The starting design is a nanobody directed at a DUF5606 domain-containing protein from Sediminibacterium sp. All structures and outcomes here come from computation, not measurement.

Target sequence: MEYNKLISVTGMSGLFEMLSSKNDGAIVKSLEDNTTKFVSSRIHNFSHLESIEVYTIRENVNLADVFKAMDASKEALPSEKDAAAVKSYFQKVYPDMDFERVYASDMKKMVKWYGVLKANNITIELTEAPEEGE

Starting nanobody: QVQLVETGGGLVQPGGSLRLSCTASGYTFFYLKANWVRQAPGKGLEWLSGISASGDLIYYVDSVKGRFTISRDNAKNTLYLQMNSLQPDDTAVYFCARIREGLFDPHPHIYWGQGTQVTVSS

Numbering runs sequentially along each chain, and residues belong to the nanobody unless marked as the target's. In CDR1, Phe30 and Tyr31 lie along the target's loop from Leu126 to Pro130. In CDR2, Asp56 and Leu57 meet target Met18 and His48. In CDR3, Glu101 pairs backbones with target Glu53, while Leu103 nestles among target Ile52, Leu63, Met110 and Trp113.

What happens on changing arginine 100 to valine in CDR3?

The replacement is predicted to improve binding greatly, and this becomes the working design. Arg100 forms a salt bridge with target Glu53, whereas Val100 rests against both that residue and target Tyr55. The backbone of His109 also gains a hydrogen bond to that tyrosine, so a compact side chain may let the loop settle closer.

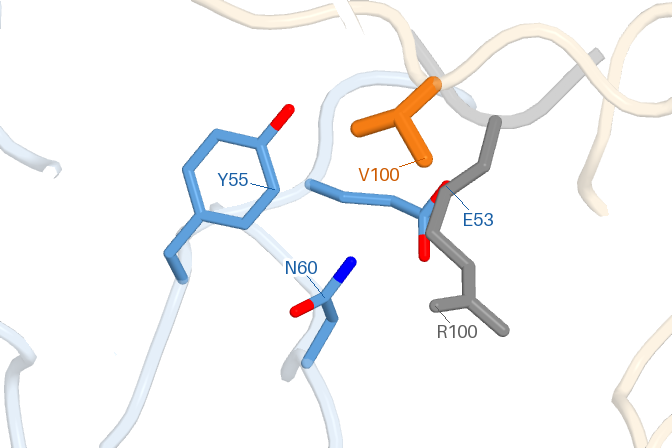
Arginine 100 to valine beside target Glu53, Tyr55 and Asn60, with the old side chain gray, the new one orange and target residues blue. Each close-up shows one of several predicted models, with close polar atoms joined by dashes; the discussion ignores those that don't recur across predictions.

How does phenylalanine 30 to arginine fare in CDR1?

This design underperforms badly in silico. Phe30 lies against target Thr127, Ala129 and Pro130, but the altered nanobody cannot be placed reliably, leaving no new contacts to explain the result.

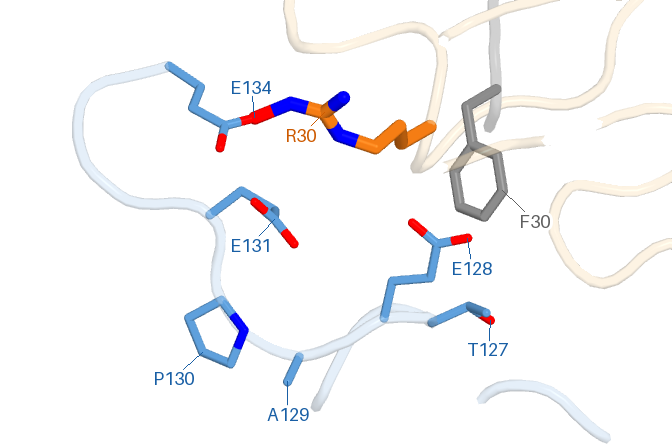
Phenylalanine 30 to arginine near target Thr127, Glu128, Ala129 and Pro130.

What about tyrosine 31 to histidine?

Predicted binding holds about level, and Tyr31 stays. Histidine keeps the hydrogen bonds to target Ser51 and Thr127, still meets target Leu126 and adds target Glu50. Another polar ring apparently does much the same job.

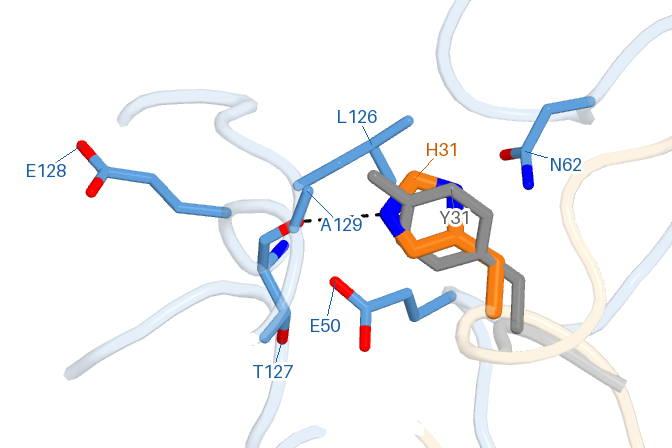
Tyrosine 31 to histidine beside target Glu50, Leu126 and Thr127.

What follows from phenylalanine 30 to tyrosine?

It is expected to reduce affinity sharply. The ring trades target Thr127 for Glu128, and Tyr31 loses its hydrogen bond to the backbone of target Thr127. Accommodating the added hydroxyl may shift CDR1 along this loop.

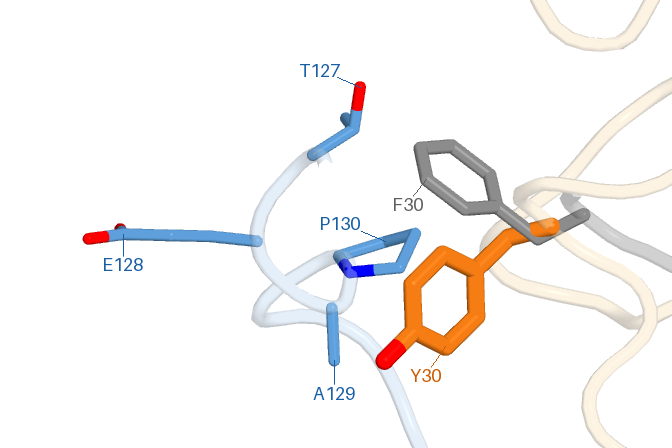
Phenylalanine 30 to tyrosine alongside target Thr127 through Pro130.

How do leucine 57 to phenylalanine and proline 108 to tyrosine work together?

The pair is predicted to impair binding. Phe57 keeps target Phe46 and His48 but exchanges target Met18 for Ala26, and Asp56 loses its backbone hydrogen bond to target Ser21. Position 108 only grazes target Tyr55 either way. The larger ring may fit the target's strands less well, though either replacement could be responsible.

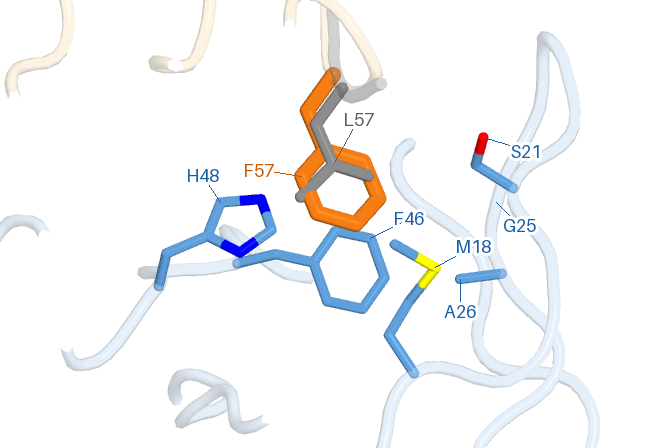
Leucine 57 to phenylalanine among target Met18, Ala26, Phe46 and His48.

What does aspartate 105 to histidine do in CDR3?

It is predicted to diminish binding. Histidine still touches target Tyr55 and reaches target Tyr103 and Asp106, but loses aspartate's hydrogen bond to the first of these. Leu32 also slips off target Ser51. The new contacts seem not to repay those losses.

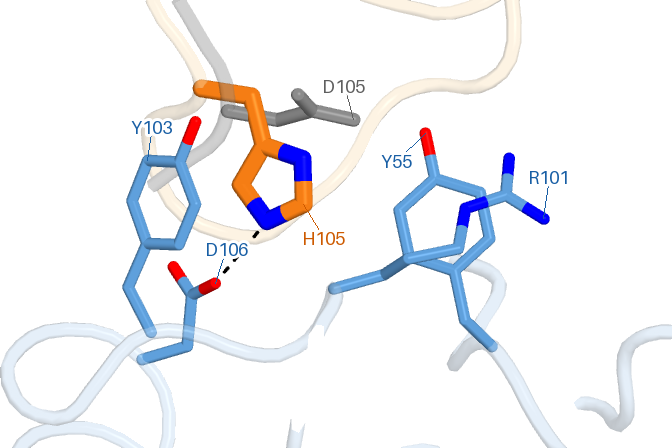
Aspartate 105 to histidine near target Tyr55, Tyr103 and Asp106.

What comes of leucine 32 to alanine with phenylalanine 104 to arginine?

This combination outperforms the working design in silico and takes its place. Phe104 offers target Asp106 a backbone hydrogen bond; Arg104 forms a salt bridge with it, lies against target Tyr103 and hydrogen-bonds to the backbone of target Arg101. Ala32 largely gives up leucine's contact with target Ser51 and Glu53. Both charge pairing and reduced crowding could contribute.

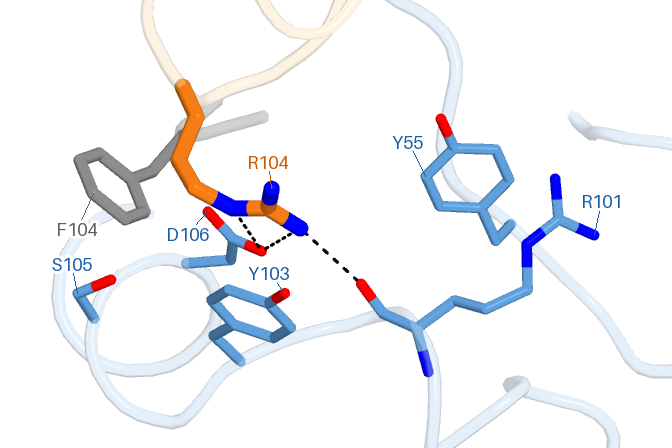
Phenylalanine 104 to arginine beside target Arg101, Tyr103 and Asp106.

And glycine 26 to alanine with glutamate 101 to phenylalanine?

Together they are expected to reduce affinity greatly, and no dependable bound arrangement emerges. Gly26 has no lasting target contact, whereas Glu101 hydrogen-bonds to target Ser47 and Glu53. A bulky nonpolar ring at that polar site is the likelier cause, although it is not tested alone.

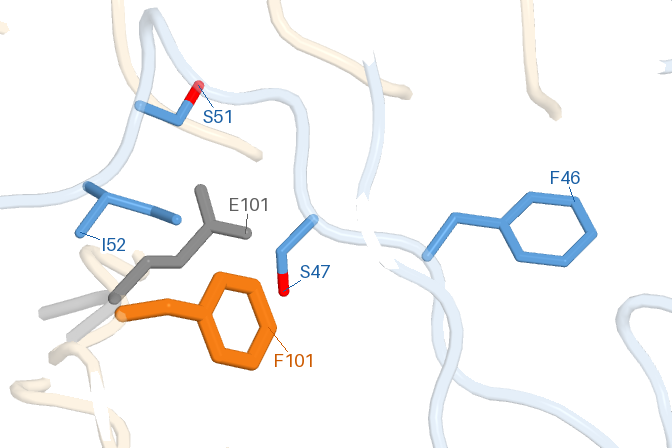
Glutamate 101 to phenylalanine near target Ser47, Ser51 and Ile52.

How does serine 52 to asparagine play out in CDR2?

The design underperforms in silico. Either side chain merely brushes target His48, but Asp56 loses its hydrogen bond to that histidine and Phe30 loses touch with target Glu128. The larger amide may disturb its neighbours.

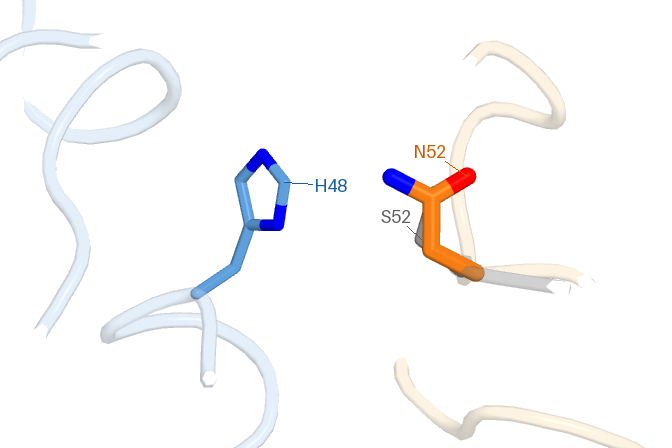
Serine 52 to asparagine next to target His48.

What is the effect of tyrosine 31 to alanine plus serine 54 to threonine?

These replacements are predicted to impair binding severely. Ala31 retains the backbone hydrogen bond to target Ser51 but loses the ring's hold on target Leu126 and Thr127. Position 54 remains peripheral, and Lys33 loses its bond to target Phe46. The missing ring plausibly matters most, though threonine may share the blame.

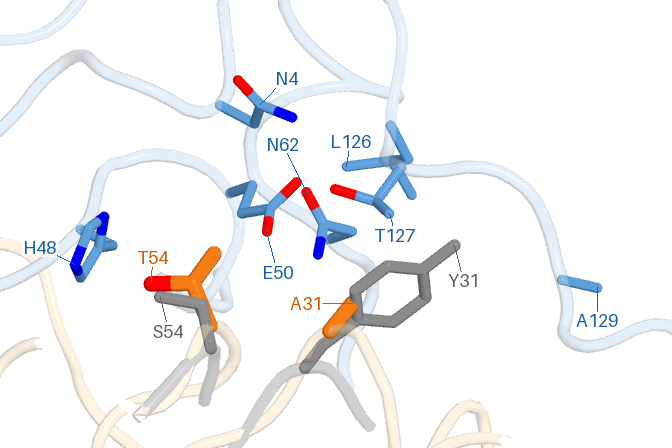
Tyrosine 31 to alanine and serine 54 to threonine with target His48, Glu50, Leu126 and Thr127.

What about glycine 26 to arginine with arginine 98 to lysine?

Expected affinity is essentially unchanged, and neither is kept. Position 26 still finds no stable partner, and Lys98 preserves arginine's salt bridge to target Glu53, suggesting that either positive side chain serves.

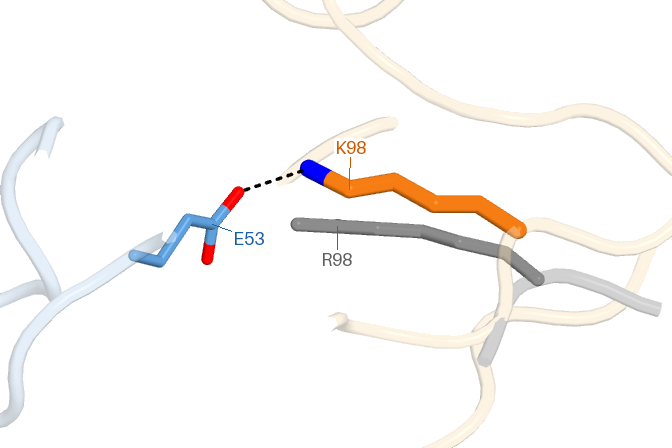
Arginine 98 to lysine beside target Glu53.

Where do lysine 33 to glutamate and aspartate 56 to asparagine lead?

They are predicted to diminish binding markedly. Lys33 hydrogen-bonds to target Asn45 and the backbone of target Phe46, and Glu33 holds neither. Asn56 keeps aspartate's contacts, so suspicion falls on losing lysine's hydrogen-bond donor, although removing the charge at 56 could also matter.

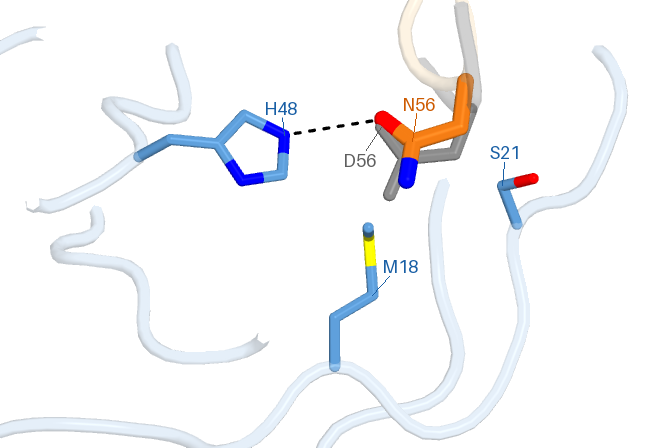
Aspartate 56 to asparagine near target Met18, Ser21 and His48.

How does the design respond to glycine 26 to isoleucine and phenylalanine 30 to glutamate?

It underperforms in silico. Position 26 remains unengaged, while Glu30 touches only target Ala129, where the ring spans target Thr127 through Pro130. Reduced contact and a negative charge near target Glu128 are possible reasons.

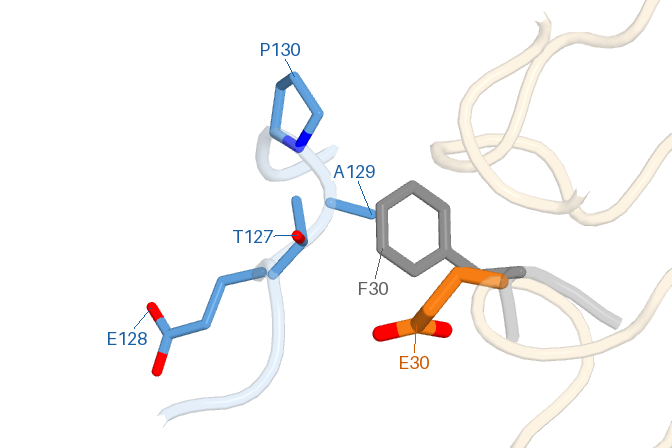
Phenylalanine 30 to glutamate alongside target Thr127 through Pro130.

What results from leucine 103 to valine with histidine 109 to threonine?

Computed binding hardly moves, so the working design stands. Val103 no longer reaches target Ile52 or Leu63 but stays against target Asp106, Lys109, Met110 and Trp113, which may suffice. Position 109 only skims the target in both versions.

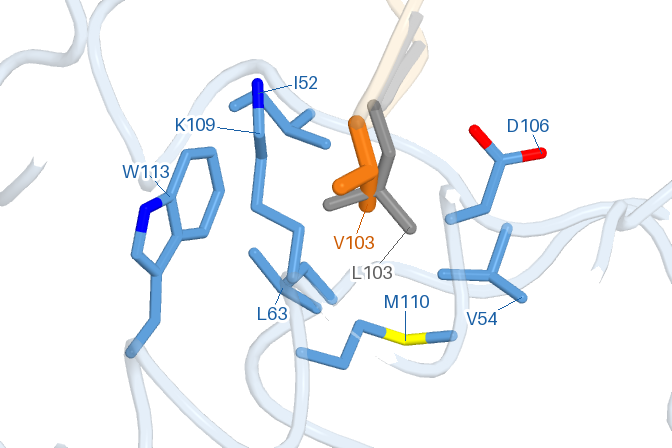
Leucine 103 to valine among target Ile52, Leu63, Met110 and Trp113.

And tyrosine 27 to isoleucine with leucine 103 to aspartate?

This pair is predicted to impair binding drastically, and the complex cannot be modelled with confidence. Tyr27 makes no consistent target contact, while Leu103 fills a largely hydrophobic pocket. Burying a carboxylate there is probably costly, though position 27 might also affect the shape of CDR1.

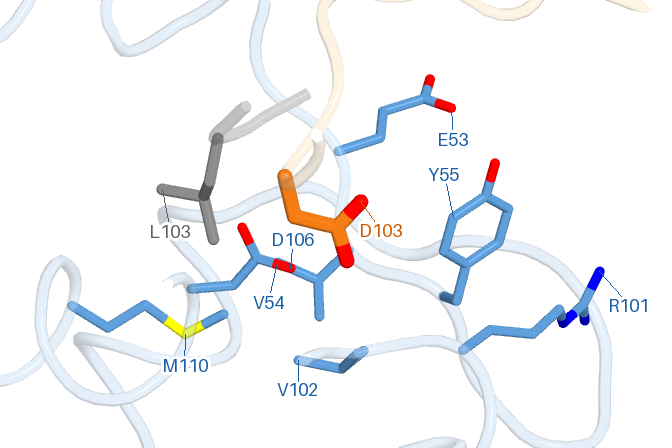
Leucine 103 to aspartate with target Val54, Asp106 and Met110.

What happens when phenylalanine 30 to arginine accompanies glycine 102 to tyrosine?

The combination is predicted to boost binding and becomes the working design. Gly102 scarcely meets the target, whereas Tyr102 lies against target Glu53 and Tyr55 and hydrogen-bonds to target Asn60. Arg30 gives up target Pro130 but bonds to the backbone of target Thr127. Arginine's earlier showing alone points toward tyrosine as the helpful partner, but positions 32 and 104 have also changed since then, so the credit is uncertain.

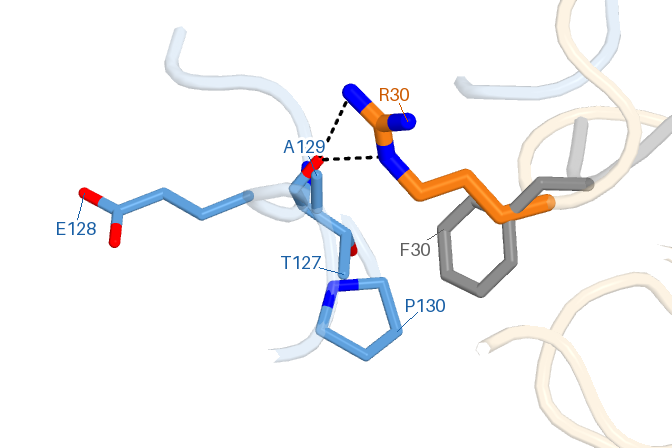
Phenylalanine 30 to arginine beside target Thr127 through Pro130.

What does changing alanine 32 to leucine, its starting residue, do?

It is expected to reduce affinity steeply. Alanine lightly touches target Ser51, and leucine only grazes target Ser51 and Glu53, so the contacts do not explain the drop. The comparison does isolate a preference for alanine in this design.

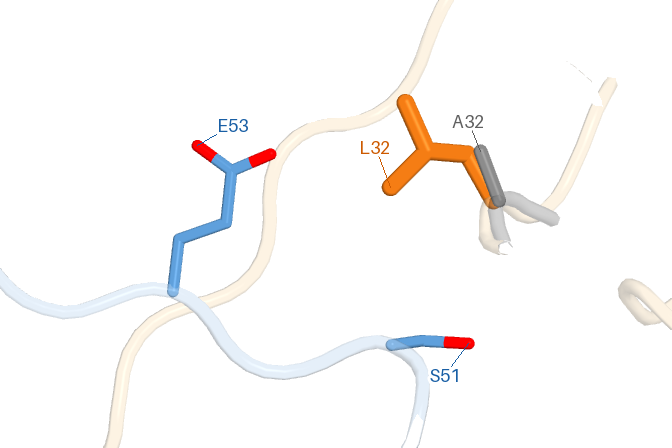
Alanine 32 to leucine near target Ser51 and Glu53.

How does leucine 103 to valine fare alone?

It roughly matches the working design in silico, and leucine is retained. Valine again loses target Ile52 and Leu63 and the hydrogen bond to target Lys109, while keeping the remaining packing. The pocket appears to tolerate a shorter hydrophobic side chain.

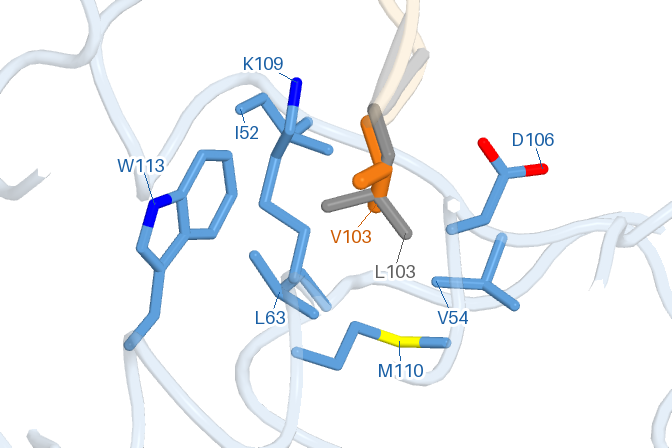
Leucine 103 to valine with target Ile52, Leu63, Lys109 and Trp113.

The best design overall carries Arg30, Ala32, Val100, Tyr102 and Arg104, a set expected to enhance affinity greatly over the start, with a confidently modelled interface.

Final nanobody: QVQLVETGGGLVQPGGSLRLSCTASGYTFRYAKANWVRQAPGKGLEWLSGISASGDLIYYVDSVKGRFTISRDNAKNTLYLQMNSLQPDDTAVYFCARIVEYLRDPHPHIYWGQGTQVTVSS

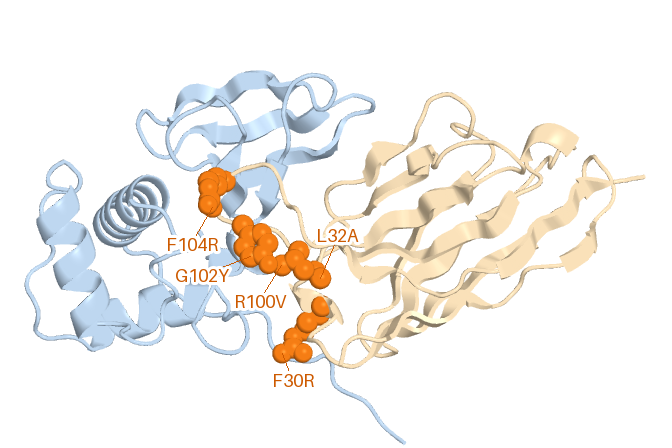
The whole final complex, with the target pale blue, the binder pale orange and side chains that differ from the start as orange spheres.

What, then, does this target want from a binder?

In CDR3, the predictions favor compact valine at 100, glutamate at 101 against target Ser47 and Glu53, and leucine or valine at 103 beside target Met110 and Trp113. Positive side chains at 98 and 104 pair with target Glu53 and Asp106, and Tyr102 reaches target Asn60, although Arg104 and Tyr102 are supported only by paired replacements.

Elsewhere they favor a polar ring at 31, alanine at 32, lysine at 33, and keeping Ser52 and Leu57. Position 30 depends on context, with arginine succeeding only in the design containing Tyr102. The predictions argue against Tyr30, Asn52, His105 and a return to Leu32 and, less certainly, against Ala31, Phe101 and acidic side chains at 30, 33 or 103.